# Substitutions in a minibinder against S-adenosylmethionine tRNA ribosyltransferase

The starting design is a helical, 94-residue minibinder modelled against an arginine-rich surface of bacterial S-adenosylmethionine tRNA ribosyltransferase, possibly a single domain of the protein.

Target sequence: MMSESGTEPGAAIPRSPETAETTETPDLRDRAAASIRDLLRQRNGKTICPSETARAIGGDDWRDLMPLVRDVAAGLVDQGQVIVQQKCKTVDIAAARGPIRLAPGPTLNGTTSND

Starting design: QSSYSIEQKAEIAANLIIELIYGGKNVKQIAKVYDKMNDDVAEEVEKKLRKRKLKGLVKLLDKLAKEYMEEDSDESEDVADTLDYLLMYLPPDD

Binder helix 5 supplies much of the interface. Its Glu77 and Asp84 form salt bridges with target Arg101 and Arg55, its Tyr85 lies against the target's Gly98–Pro99 loop, and its Leu87 and Met88 cover target Trp62 and Met66. From helix 4, binder Asp62, Lys66 and Met69 surround target Arg55, while Glu43 and Glu46 of helix 3 meet target Arg97.

All structures and effects come from computational prediction, with no laboratory measurement. Each candidate is built from and compared with the best design so far, called the reference.

## 1. D35Q and P92Y

Swapping in D35Q and P92Y leaves predicted binding about level with the reference. Binder Gln35, in helix 2, rests on target Lys87, and loop residue Tyr92 lies against target Arg63 and hydrogen-bonds to target Asp64, where the old residues made only glancing contact. Binder Glu46 loses its salt bridge to target Arg97, which may offset these gains.

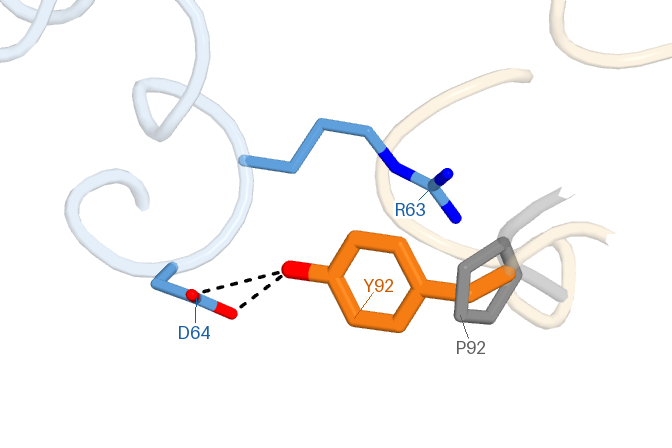
P92Y beside target Arg63 and Asp64, with the old side chain gray, the new one orange and target residues blue. Each close-up shows one of several predicted models, with close polar atoms joined by dashes; only those that persist from model to model count as bonds in the text.

## 2. D62S

Predicted engagement of the target by the D62S variant wanes. Binder Asp62 formed a salt bridge with target Arg55, and the variant cannot be placed reliably. Serine is shorter and uncharged, so the loss of that pairing is the likely cause.

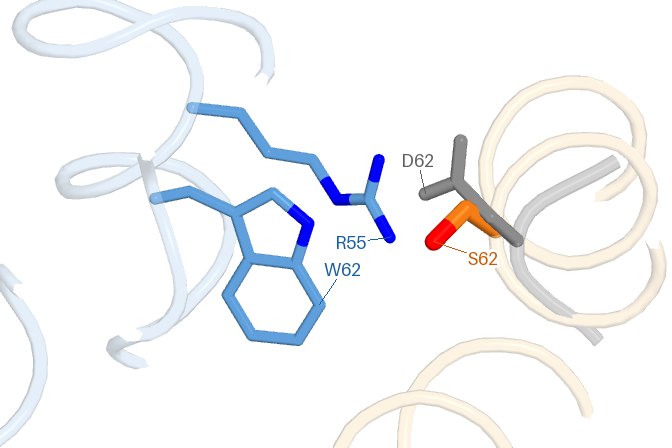
D62S with target Arg55 and Trp62.

## 3. D62A and L87A

With D62A and L87A installed, the design is expected to be an inferior binder. The pair removes both the charge facing target Arg55 and the leucine covering target Trp62, and no dependable pose emerges. Since changing binder Asp62 alone was already costly, the share due to L87A is unknown.

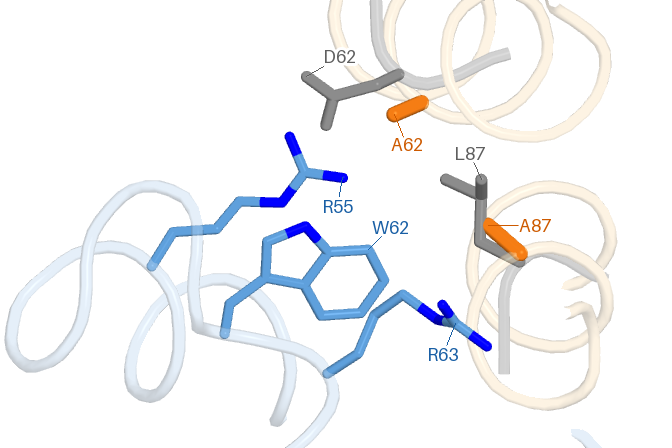
L87A and D62A with target Arg55, Trp62 and Arg63.

## 4. E77Q and L90Y

When E77Q and L90Y are introduced, the modelled complex is about as tight as before. Binder Gln77 gives up the salt bridge to target Arg101 and only grazes it, along with target Arg43 and Glu52. Binder loop residue 90 keeps its hydrogen bond to target Arg63, a backbone contact that need not depend on the side chain.

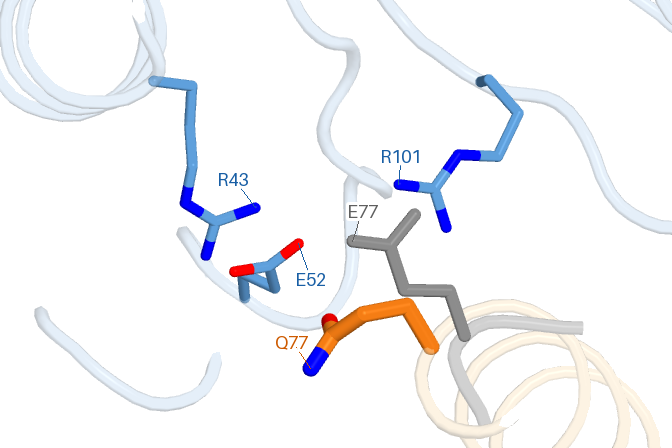
E77Q with target Arg43, Glu52 and Arg101.

## 5. Y85R and L87F

Swapping in Y85R and L87F gives a much weaker predicted binder, with no reliable placement. Binder Tyr85 lay against target Gly98 and Pro99 and hydrogen-bonded to the Gly98 backbone. Arginine replaces its ring with a positive charge near target Arg97, while phenylalanine adds bulk beside target Trp62. Either could be responsible.

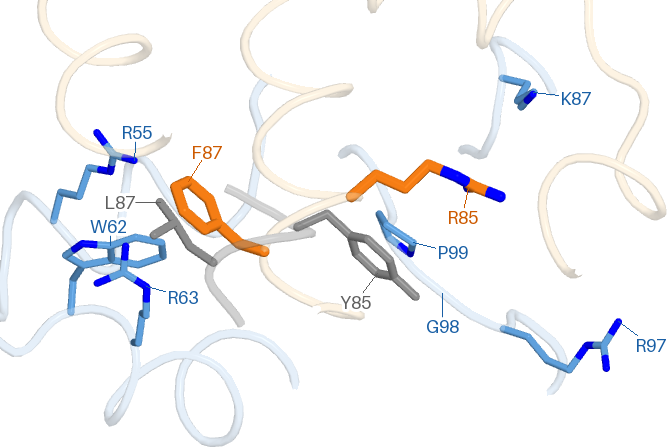
Y85R and L87F with target Trp62, Arg63, Arg97, Gly98 and Pro99.

## 6. L61A

Computed engagement by the L61A variant intensifies greatly, and it becomes the reference. Neither leucine nor alanine at this helix 4 position touches the target consistently. New packing appears elsewhere: binder Tyr34 on target Gly98, binder Glu77 on target Arg101, and binder Leu87 on target Arg63. The smaller side chain may let the helices settle into a better fit.

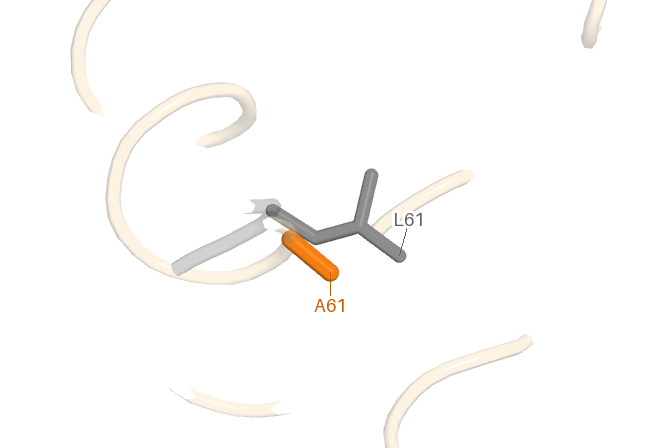
L61A, with no target residue near enough to draw.

## 7. E77D and Y85R

With E77D and Y85R installed, the design is predicted to be a far inferior binder, and its pose is uncertain. Aspartate shortens the binder's reach toward target Arg101, and arginine again removes the ring from the target's Gly98–Pro99 loop. Both candidates carrying Y85R fall sharply, which implicates it without isolating it.

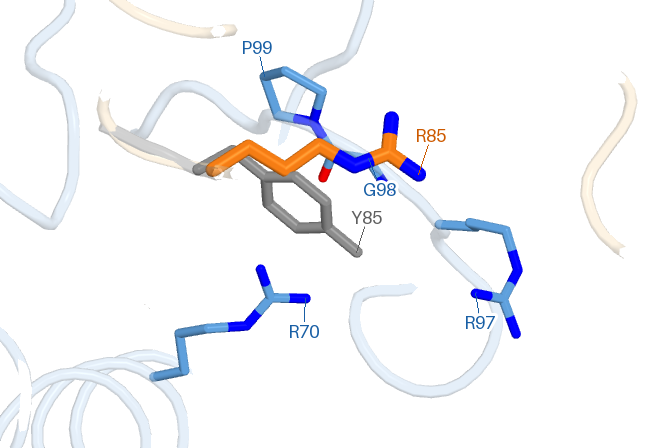
Y85R laid onto the earlier design's pose, with target Arg70, Arg97, Gly98 and Pro99.

## 8. S73D

When S73D is introduced, the predicted complex is essentially no different. This binder loop position makes no lasting target contact as serine or aspartate, so the added negative charge apparently finds no partner.

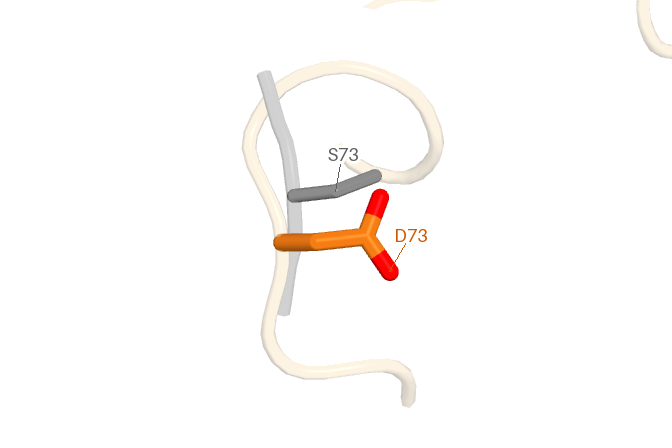
S73D, with no target residue within drawing range.

## 9. E46Q and M69V

Swapping in E46Q and M69V yields a much weaker binder in the model. Binder Gln46 loses the salt bridge to target Arg97, and the short, branched Val69 no longer reaches target Arg55. Packing by binder Tyr34, Val58 and Glu77 also disappears, suggesting a wider disturbance that cannot be assigned to either substitution.

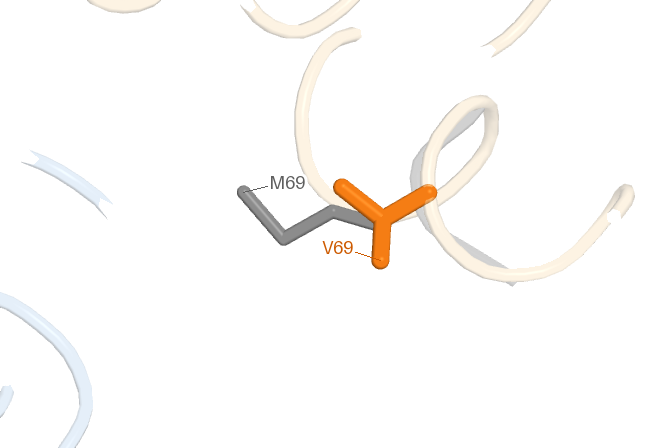
M69V, with the old binder laid onto the new pose and no target residue near enough to draw.

## 10. M69Q

Predicted engagement by the M69Q variant declines. Binder Met69 rested against target Arg55, whereas glutamine only brushes target Ser51 and Arg55. Although similar in length, the polar amide seems to lose methionine's packing without forming a firm interaction of its own.

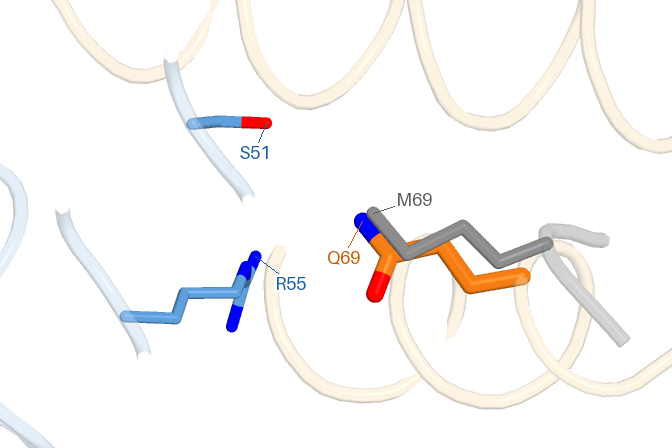
M69Q with target Ser51 and Arg55.

## 11. L60A and E77Q

With L60A and E77Q installed, the design is expected to bind less well. Binder position 60, in helix 4, has no consistent target contact either way, while Gln77 loses both the packing and the salt bridge with target Arg101. E77Q was tolerated in candidate 4, so the cost may come from L60A or from a greater reliance on Glu77 in this reference.

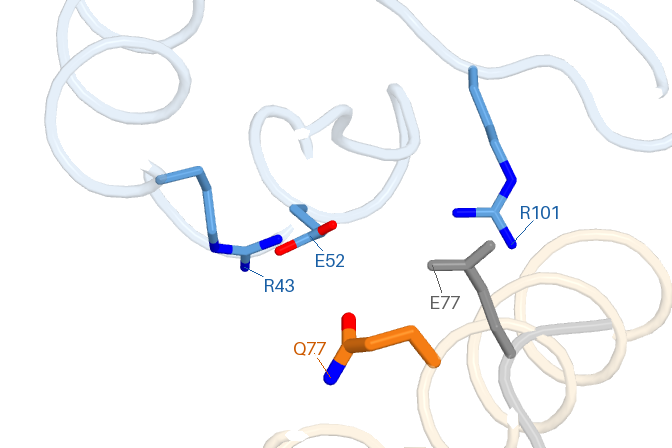
E77Q with target Arg43, Glu52 and Arg101.

## 12. D35E and L87M

When D35E and L87M are introduced, the computed complex is about equally tight. Binder Glu35 preserves the salt bridge that Asp35 makes with target Lys87 in this reference. Binder Met87 loses packing on target Arg63 but keeps the backbone hydrogen bond to it and still covers target Trp62, as befits a flexible hydrophobic replacement.

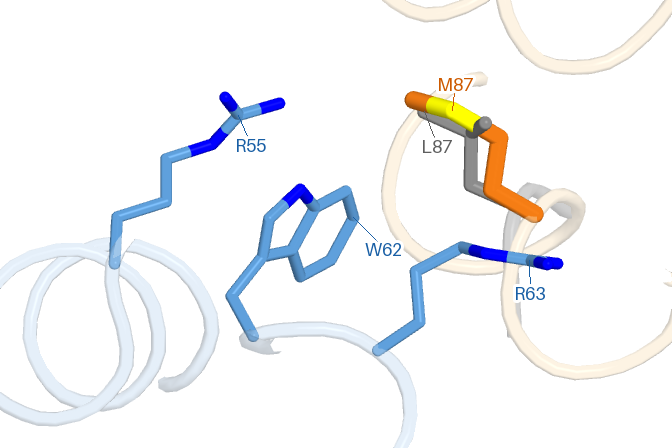
L87M with target Arg55, Trp62 and Arg63.

## 13. S3F and M69R

Swapping in S3F and M69R produces a stronger predicted binder, which becomes the reference. Binder Arg69 trades methionine's packing on target Arg55 for a hydrogen bond to target Ser51 and a salt bridge and packing with target Glu52. These appear to outweigh its proximity to the like-charged target Arg101 and some lost packing by binder Glu77, Asp81 and Leu87. Binder Phe3, in the N-terminal loop, has no regular target contact, so M69R is the likelier contributor, though it is not tested alone.

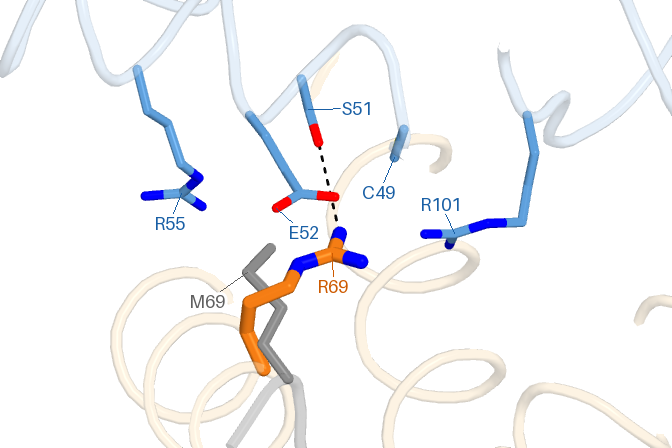
M69R with target Cys49, Ser51, Glu52, Arg55 and Arg101.

## 14. L87K and M88I

Modelled engagement by the variant carrying L87K and M88I falls sharply, leaving no trustworthy pose. Lysine puts a positive charge where binder Leu87 met target Trp62, next to target Arg63. Isoleucine is branched and less flexible than the methionine that lay against target Met66. Either could spoil this hydrophobic patch.

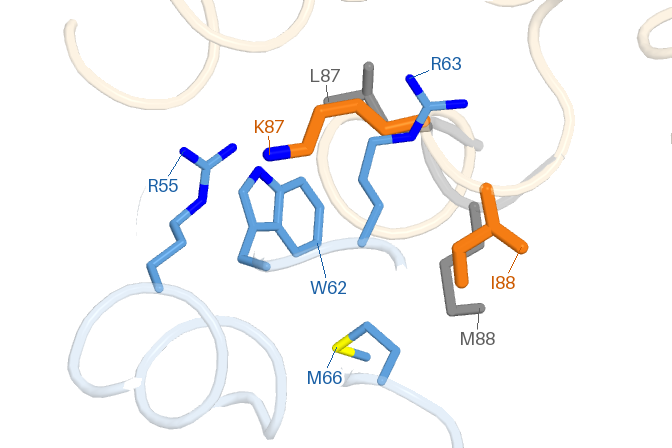
L87K and M88I laid onto the earlier design's pose, with target Arg55, Trp62, Arg63 and Met66.

## 15. K66Y and R69K

With K66Y and R69K installed, the design is predicted to be a far poorer binder. Binder Tyr66 loses lysine's packing on target Arg55. Binder Lys69 keeps the positive charge but loses the contacts with target Ser51 and Glu52, sitting instead near the like-charged Arg55. Arginine's longer reach and broader hydrogen bonding may matter, although K66Y confounds the comparison. A new salt bridge from binder Asp78 to target Lys87 does not compensate.

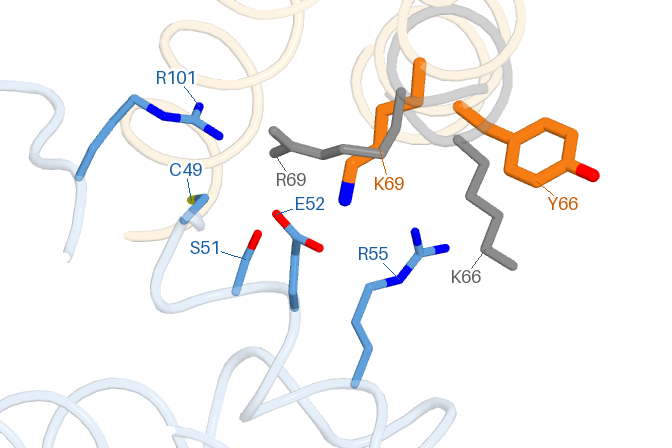
R69K and K66Y with target Cys49, Ser51, Glu52, Arg55 and Arg101.

## 16. E43L

When E43L is introduced, the predicted complex is little changed. Binder Glu43 packed against target Arg97 and formed a salt bridge with it, whereas leucine hardly reaches it. That pairing appears dispensable, perhaps because binder Asp39 and Glu46 also meet this arginine.

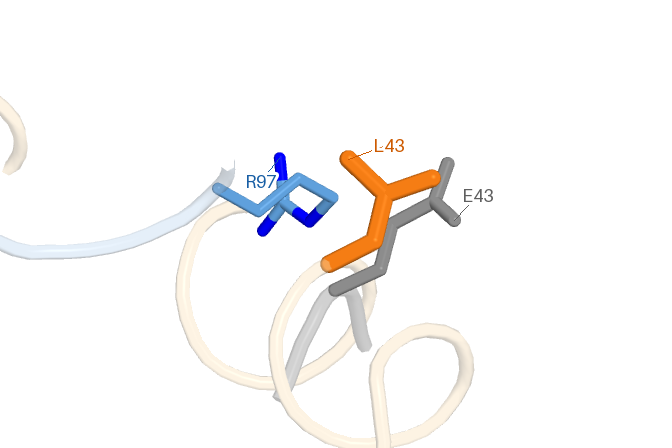
E43L with target Arg97.

## The final design

The best design is candidate 13, which carries S3F, L61A and M69R. Its interface is confidently modelled, and it is predicted to bind far better than the starting design.

Final design: QSFYSIEQKAEIAANLIIELIYGGKNVKQIAKVYDKMNDDVAEEVEKKLRKRKLKGLVKLADKLAKEYREEDSDESEDVADTLDYLLMYLPPDD

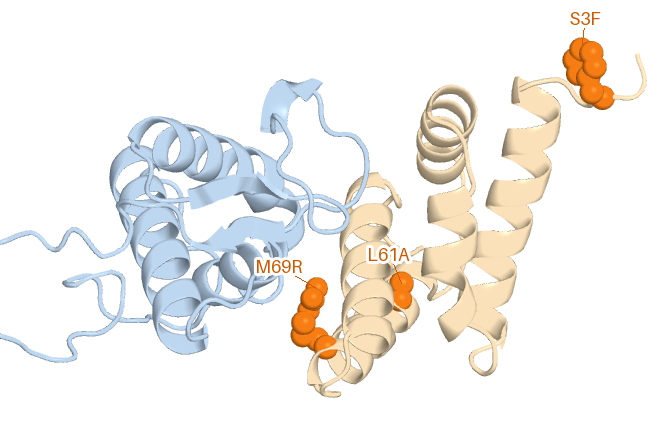
The whole final complex, with the target pale blue, the binder pale orange and side chains that differ from the start as orange spheres.

## What the predictions favor

The predictions favor acidic side chains facing the target's arginines. The clearest case is binder Asp62 against target Arg55, where serine alone is costly. Binder Asp84 and Asp81 pair with target Arg55 and Arg101 but are never varied. The salt bridges from binder Glu43, Glu46 and Glu77 can each be lost in some setting, though candidates replacing the last two can also fare worse.

Hydrophobic contacts complete the interface: binder Tyr85 on target Gly98 and Pro99, leucine or methionine at binder position 87 on target Trp62, and binder Met88 on target Met66. Positive charge at binder position 85 or 87 is best avoided, though the evidence comes from paired substitutions.

At binder position 69, the favored residue is an arginine reaching target Ser51 and Glu52. Glutamine is worse than methionine, and valine and lysine appear only in much weaker predicted binders. Finally, alanine is strongly preferred to leucine at binder position 61, showing that a residue without steady target contact can still shape the predicted fit.